# Mutating a minibinder against a Vibrio peptidase C39 domain

Target, a peptidase C39 domain-containing protein from Vibrio (possibly just one domain of it): MVRIGAQGMNLKQVMELASRIRLIARAVQCEIEELDQLTLPCIIHWDLNHFVVLTKVCNGKVDINDPAQGKRQLSTIEFARCFTGIALELPPQ

Starting binder, 68 residues: MVEELTLEELAELLGGPPEKVFRFHELASEAYVEVREEAEEEEEGDEEAIEAMVEAARRLAEILEEAQ

Computed backbone of the complex, before any changes:
């Protein structure tokens, strides 16, 4: 068990641990106009404390897989209402 | 265009304590490993990859809720 510290870990400790285990996911900040630049599929931070999987961006529409509601297709306007700007990419490298 | 976030920046945006951000990032990376293993064969394995990511998304939400 890697030490989880009774008081939790500060950010420096988190980053040192992350470097040791070669975290692969890439956290990015993305504007709605830049969605087509994301490596898909990716995980999208949604509203307050929810996440969905973005699978397709095409023709002003997006396809998501929502753990709570299943597969959905939304316009980018509808998507923008809940998209916080944070995405987790899974880069091919 | 899109800008990569450091763990410090991610923690500030999510409003969570650092150990939660690490667990968050660790879980996302584990989902990537599973996706890569499922796509190891000649076909992409898209359905299995998506299912792994949906499970990761669910667990990420649980991690953030526990921090609140």
């Amino acid at each position: 068990m890697v030490r989880i510290g009774a008081q939790g870990m500060n950010l420096k400790q988190v980053m040192e641990l992350a470097s040791r285990i070669r975290l692969i996911a890439r956290a990015v900040q993305c504007e709605i106009e830049e969605l087509d630049q994301l490596t898909l599929p990716c995980i999208i931070h949604w509203d307050l404390n929810h996440f969905v999987v973005l699978t397709k961006v095409c023709n002003g529409k997006v396809d998501i897989n929502d753990p709570a509601q299943g597969k959905r297709q939304l316009s980018t306007i509808e998507f923008a209402r809940c998209f916080t700007g944070i995405a987790l990419e899974l880069p091919p490298q | 265009m899109v800008e990569e976030l450091t763990l410090e920046e991610l923690a500030e945006l999510l409003g969570g304590p650092p150990e939660k951000v690490f667990r968050f990032h660790e879980l996302a990376s584990e989902a990537y490993v599973e996706v890569r293993e499922e796509a190891e064969e000649e076909e992409e394995g898209d359905e299995e990859a998506i299912e792994a990511m949906v499970e990761a998304a669910r667990r990420l939400a649980e991690i953030l809720e526990e921090a609140q």

In the starting model, the binder's N-terminal loop paired with the target strand running from R26 to Q29, and helix 1 lay against target A27, H45 and I86. Helix 2 reached across target L23, I24, L88 and L90. Helix 3 covered a largely hydrophobic surface that included target P41, I43, F51, V53 and P67.

Nothing here was measured: every structure and every outcome is a computed prediction. A script chose the mutations, all of them in the binder, and each round was compared with the best design so far.

## 1. E3→R/Y32→L/M53→L/A61→S

This set was predicted to boost binding and became the best design so far. In the binder's loop, R3 kept the backbone pairing with target Q29 and added another hydrogen bond to it. On helix 3, A61 had only grazed the target, whereas S61 hydrogen-bonded to target H50 and the backbone of F51.

Binder L53 still lay on target P41 and V53, exchanging C42 and L90 for I43. On helix 2, L32 gave up the tyrosine's contacts with target I24 and P91 and settled against E89 and L90. The new hydrogen bonds may have helped, but no single mutation can take the credit.

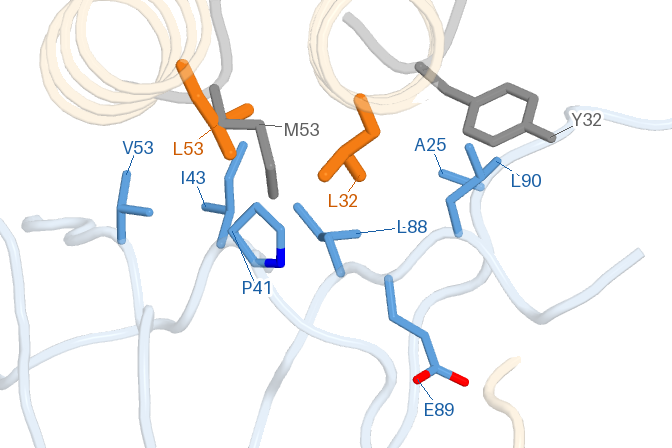
Binder Y32→L and M53→L near target P41, I43, V53, E89 and L90, with old side chains gray, new ones orange and target residues blue. Dashes in these pictures mark polar contacts in a single prediction; the description keeps to bonds found in a majority of the models.

## 2. E19→P/H25→F/S29→I/L64→R

A large predicted loss followed. On helix 2, H25 and S29 had both hydrogen-bonded to the backbone of target A25. Their nonpolar replacements could not, and instead lay against target I21, with I29 also touching R20. Binder P19 lost the glutamate's contacts with target G8 and M9.

On helix 3, R64 kept its packing and added a hydrogen bond to the backbone of target L48. Losing the polar links to A25 is a plausible cause, though the mutations were not separated.

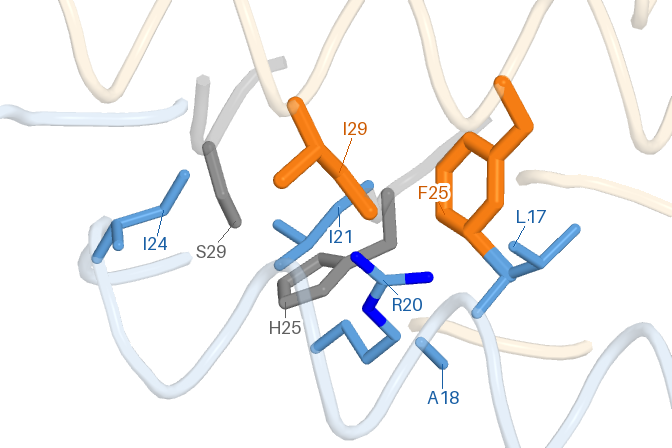
H25→F and S29→I near target R20, I21 and I24, with the old binder superimposed on the new pose.

## 3. P18→Y/F22→I/E47→R/R58→W

The variant underperformed in silico, and its pose shifted. Binder Y18 added target V14 to the proline's contact with L11, but I22 kept only L17 from the broad hydrophobic patch that F22 had covered.

On helix 3, E47→R broke a salt bridge by putting a positive charge where an acid had paired with target K71. W58 also failed to keep the arginine's contact with target P67. Any of these losses could have contributed.

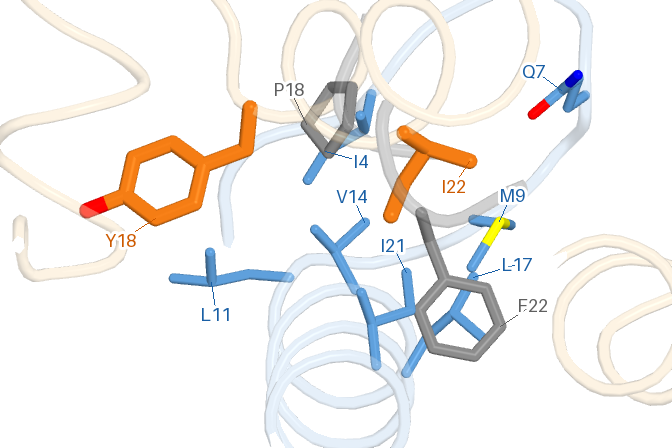
P18→Y and F22→I beside target L11, V14, L17 and I21.

## 4. A28→H/L32→I

This pair was expected to reduce affinity. Both positions lie on helix 2, where A28 had rested on target L88 and L32 on E89 and L90. The binder moved, leaving H28 just brushing target E31 and I32, and binder I32 only glancing off target T76. Histidine may have been too bulky for the space that alanine occupied.

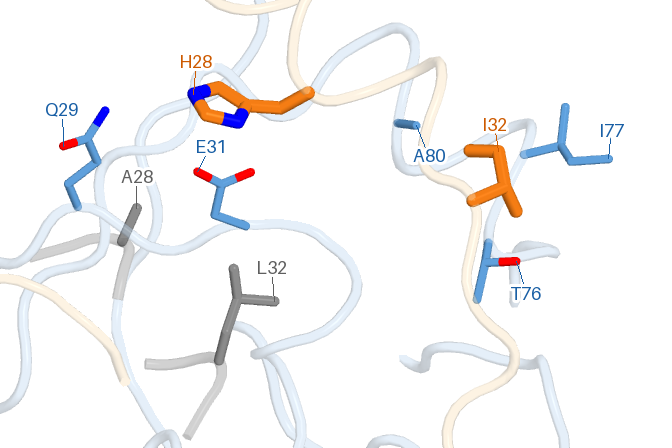
A28→H and L32→I near target E31 and T76, with the old binder overlaid on the new pose.

## 5. E65→R

Predicted binding was essentially unchanged, so the mutation was not kept. Near the end of helix 3, E65 had made little contact with target N49. Arginine packed against it and hydrogen-bonded to its backbone and to target H50. Meanwhile, binder E19 and F22 lost contacts, which may have offset the gain.

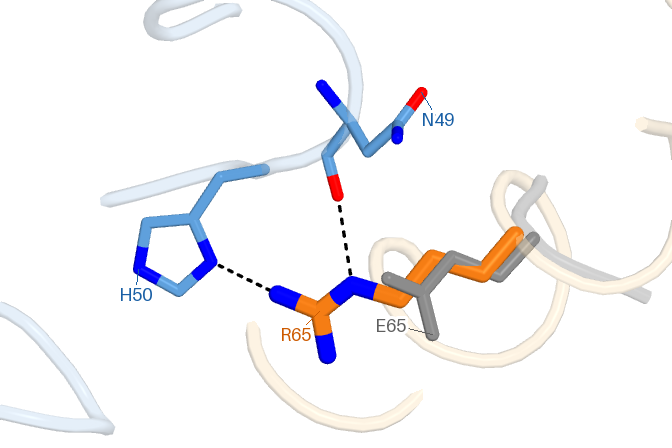
E65→R next to target N49 and H50.

## 6. M1→H/L32→W/V33→F/V54→N

This combination was inferior by the score. Binder H1 preserved the backbone hydrogen bond to target E34, and W32 reached target I24, L90 and P91. However, F33 lost the valine's packing on target I24 and L90.

On helix 3, polar N54 scarcely touched target V53, N65 and P67, where valine had fitted closely. Binder H25 also lost its bond to target A25. Poorer fit at several places seems to have outweighed anything the tryptophan offered.

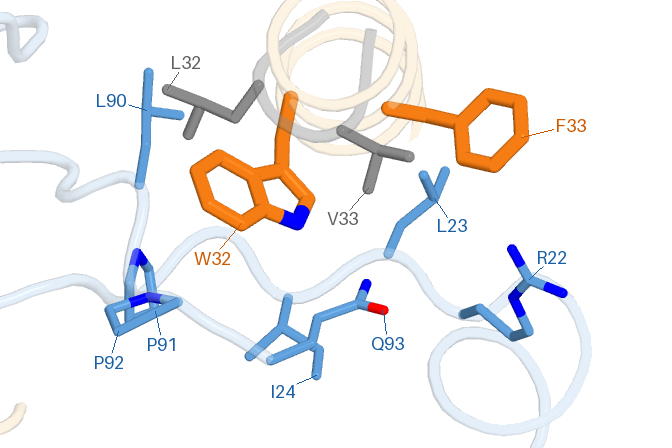
L32→W and V33→F near target L23, I24, L90 and P91, with the old binder laid over the new pose.

## 7. L13→V/L32→I

These conservative swaps were predicted to diminish binding sharply. On helix 1, V13 still touched target I86, while binder I32 kept target L90 and traded E89 for I24. Elsewhere, binder E4 switched its salt bridge from target R26 to R22, and binder L14 left target H45.

The local contacts do not explain so large a drop. Both replacements are beta-branched and less comfortable in helices than leucine, which might have disturbed the binder's fit.

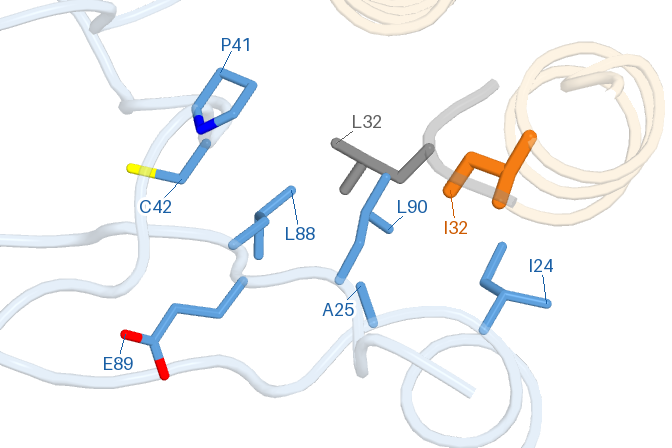
L32→I among target I24, L88, E89 and L90.

## 8. L14→R/E19→K/R36→N/L60→I

The result was a large predicted loss, and the binder could not be placed reliably, so only the old contacts are informative. Binder L14 had packed on target H45, E19 on G8 and M9, and L60 on I43 and F51. Binder R36 had hydrogen-bonded to the backbone of target L90 and P91, a reach that asparagine would probably struggle to match. Which change mattered most is unknown.

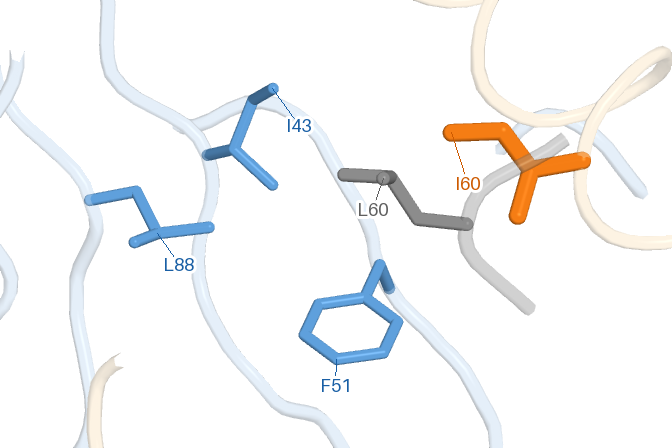
L60→I beside target I43, F51 and L88, with the variant placed on the earlier design's pose.

## 9. A28→K/V54→T

Affinity was expected to fall with this pair. Binder K28 left target L88 and formed salt bridges with target E31 and E33 in a shifted pose. Binder T54 hydrogen-bonded to target N65 and kept P67, but lost the valine's contact with V53. The new polar interactions apparently did not compensate for the displaced packing.

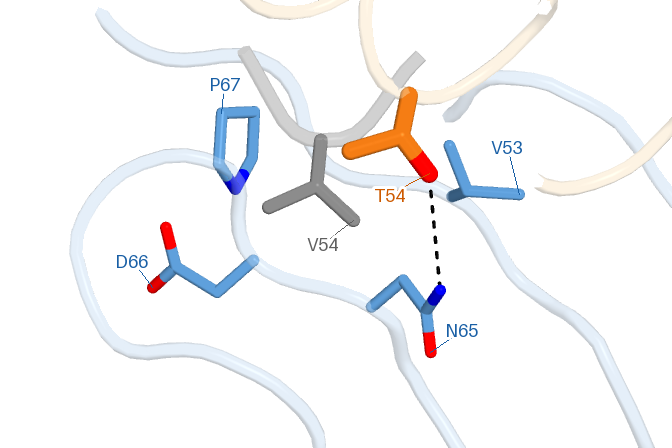
V54→T beside target V53, N65 and P67.

## 10. A28→E

On its own, this mutation underperformed badly in silico. Glutamate found no stable partner, the contact with target L88 disappeared, and the pose moved again. Histidine, lysine and glutamate at binder position 28 had now all coincided with a shift. The likely reason is that this spot against a leucine suits a small nonpolar side chain.

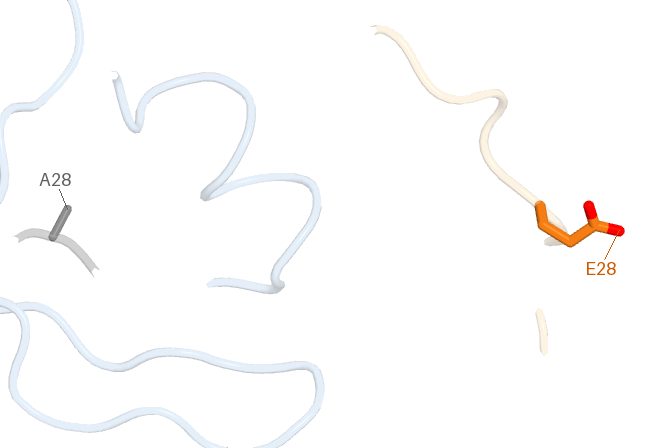
A28→E with the old binder superimposed on the new pose, where no target residue is near enough to draw.

## 11. S29→T

This single change was expected to enhance affinity, and it was carried forward. Binder T29 retained the serine's hydrogen bond to the backbone of target A25 and added packing on target I24. The gain came even though binder E19 and F22 lost contacts.

Threonine probably suited the site by offering both a hydroxyl and a methyl group. The isoleucine in round 2 had no hydroxyl to offer.

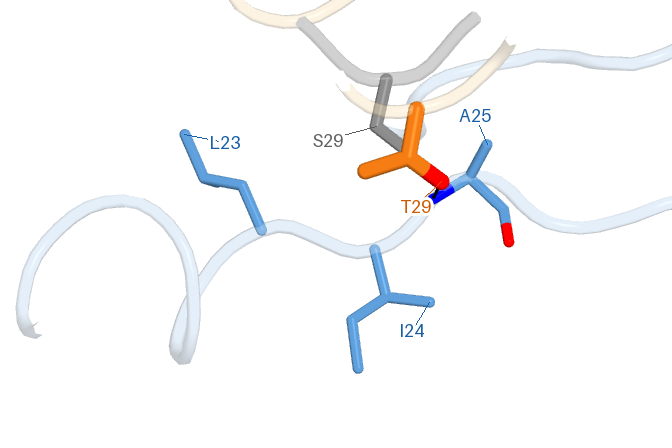
S29→T beside target L23, I24 and A25.

## 12. L60→T

Here threonine was predicted to diminish binding. On helix 3, L60 had spanned target I43 and F51, while T60 reached only F51. A shorter, more polar side chain probably left this hydrophobic patch underfilled.

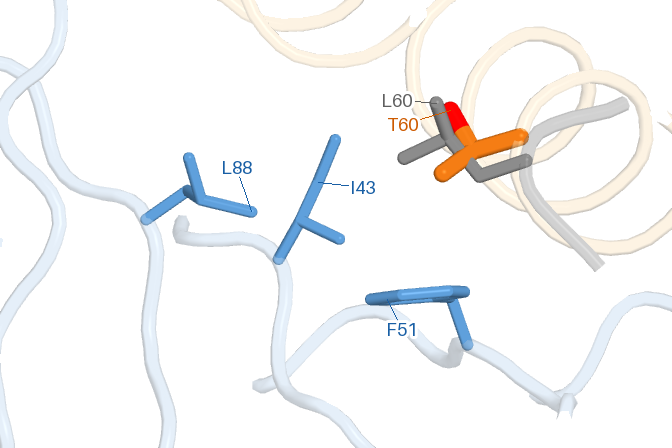
L60→T facing target I43, F51 and L88.

## 13. F24→I

The mutant was superior by the score and became the best design so far. On helix 2, F24 had packed on target F51 and L88, whereas isoleucine made only glancing contact with them. Binder A28, one turn along, regained its packing on target L88. Removing the ring may have let the helix seat better, but the contacts alone do not account for the improvement.

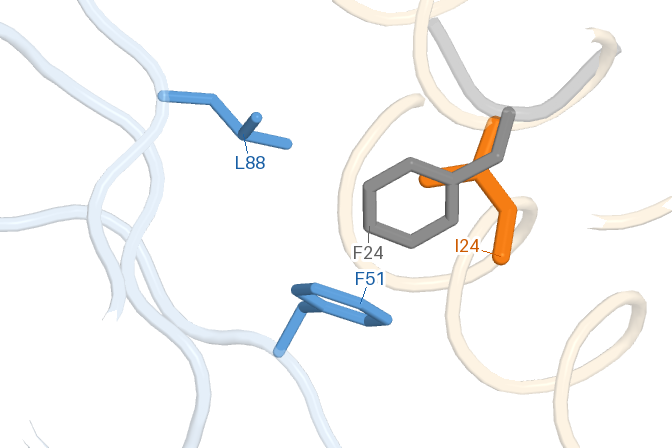
F24→I near target F51 and L88, with the old binder overlaid on the new pose.

## 14. R3→K/L7→V/L14→A/I50→L

This set was expected to reduce affinity greatly. Binder K3 kept the backbone pairing with target Q29 but lost the additional hydrogen bond. On helix 1, V7 touched target L11 instead of M15, and A14 no longer reached target H45 or F51.

On helix 3, L50 lost the isoleucine's packing on target P41 and T55. The interface thinned in several regions at once, so the blame cannot be assigned.

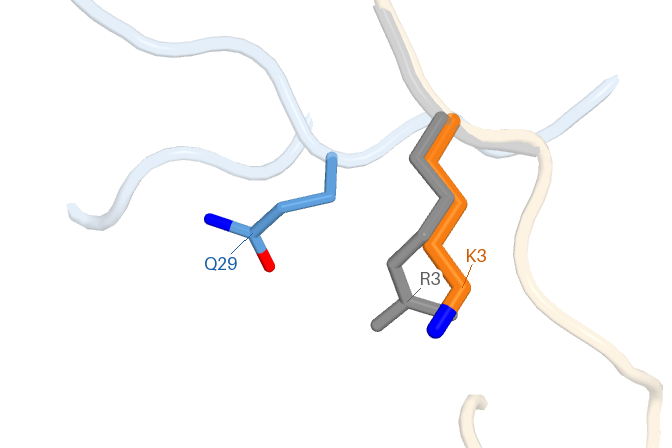
R3→K beside target Q29.

## 15. M1→S/L60→M

A predicted gain made this the best design so far. Binder S1 kept the backbone hydrogen bond to target E34, and M60 covered target I43 and F51 as leucine had. The additions came elsewhere: binder I24 packed on target F51, binder A57 on P67 and binder Q68 on N49. Flexible methionine may have helped the helices settle, although its effect was not separated from that of S1.

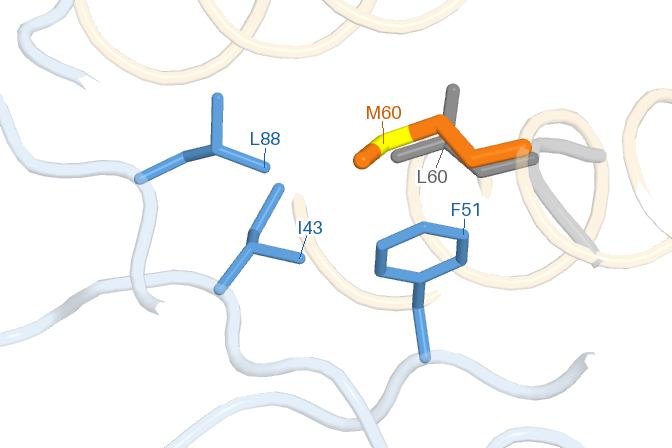
L60→M against target I43, F51 and L88.

## 16. E37→Y

The design scored about the same, and the mutation was dropped. On helix 2, E37 had no lasting target contact, while tyrosine lay against target R20. Aromatic rings often pair well with arginine, but this apparently peripheral contact brought no clear predicted benefit.

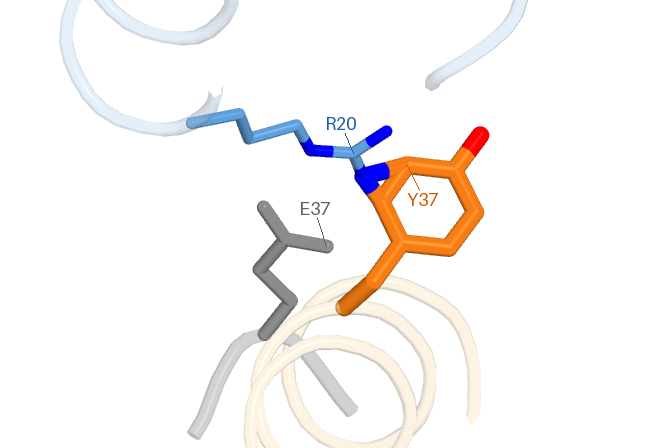
E37→Y next to target R20.

## 17. E26→R/L32→F

This variant underperformed in silico. On helix 2, E26 had made no stable contact, and R26 only skimmed target I21. Binder F32 added target A25, C42 and L88 to the leucine's partners.

However, binder V33 lost target L23, binder V35 lost P41, and the salt bridge between binder E4 and target R26 broke. The ring may have gained its contacts at its neighbors' expense, though the charge reversal could also have mattered.

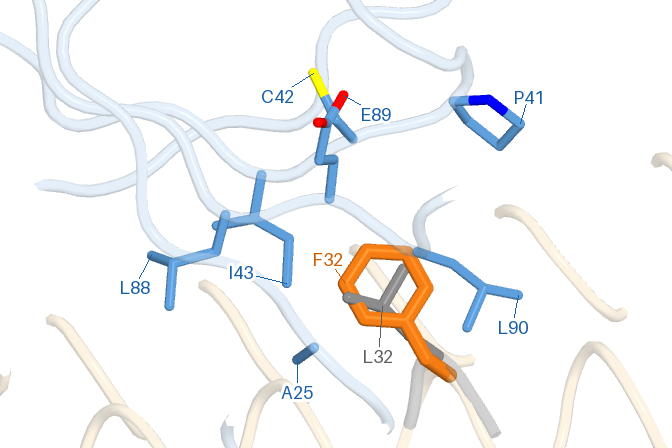
L32→F among target A25, C42, L88, E89 and L90, with the old binder superimposed on the new pose.

## The final design and what the predictions favor

The best design overall came from round 15 and carried M1→S/E3→R/F24→I/S29→T/Y32→L/M53→L/L60→M/A61→S. It far outperformed the start in silico, with a confidently modelled interface.

Final binder: SVRELTLEELAELLGGPPEKVFRIHELATEALVEVREEAEEEEEGDEEAIEALVEAARRMSEILEEAQ

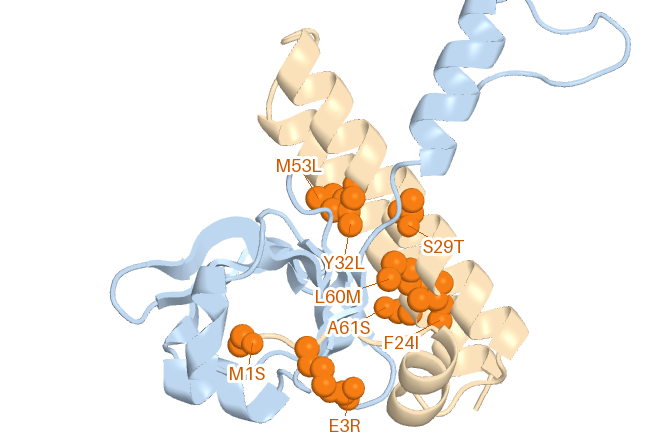
The final complex, with the target pale blue, the binder pale orange and side chains that differ from the start as orange spheres.

The predictions favor a binder whose loop pairs with target A27 and Q29 through the backbone, supported by R3 bonding to Q29 and E4 pairing with target R26. They also favor hydrogen bonds to the target backbone: binder H25 and T29 to A25, R36 to L90 and P91, and S61 to F51.

The hydrophobic surface appears to want closely fitted, mostly aliphatic side chains. Binder L14 and I24 meet target F51, position 60 needs leucine or methionine to span I43 and F51, and I50, L53 and V54 cover the stretch around target P41, V53 and P67. Single mutations gave the clearest support for isoleucine at binder position 24, alanine at 28 and threonine at 29. Leucine at 32 is a more tentative preference, since every alternative came with other changes.

The predictions argue against large or charged residues at binder position 28, a short polar one at 60 and, less certainly, polar ones at 54 or loss of L14. Extra contacts from positions 37 and 65 made little computed difference, and added bulk or new salt bridges did not pay when they came with the loss of existing packing.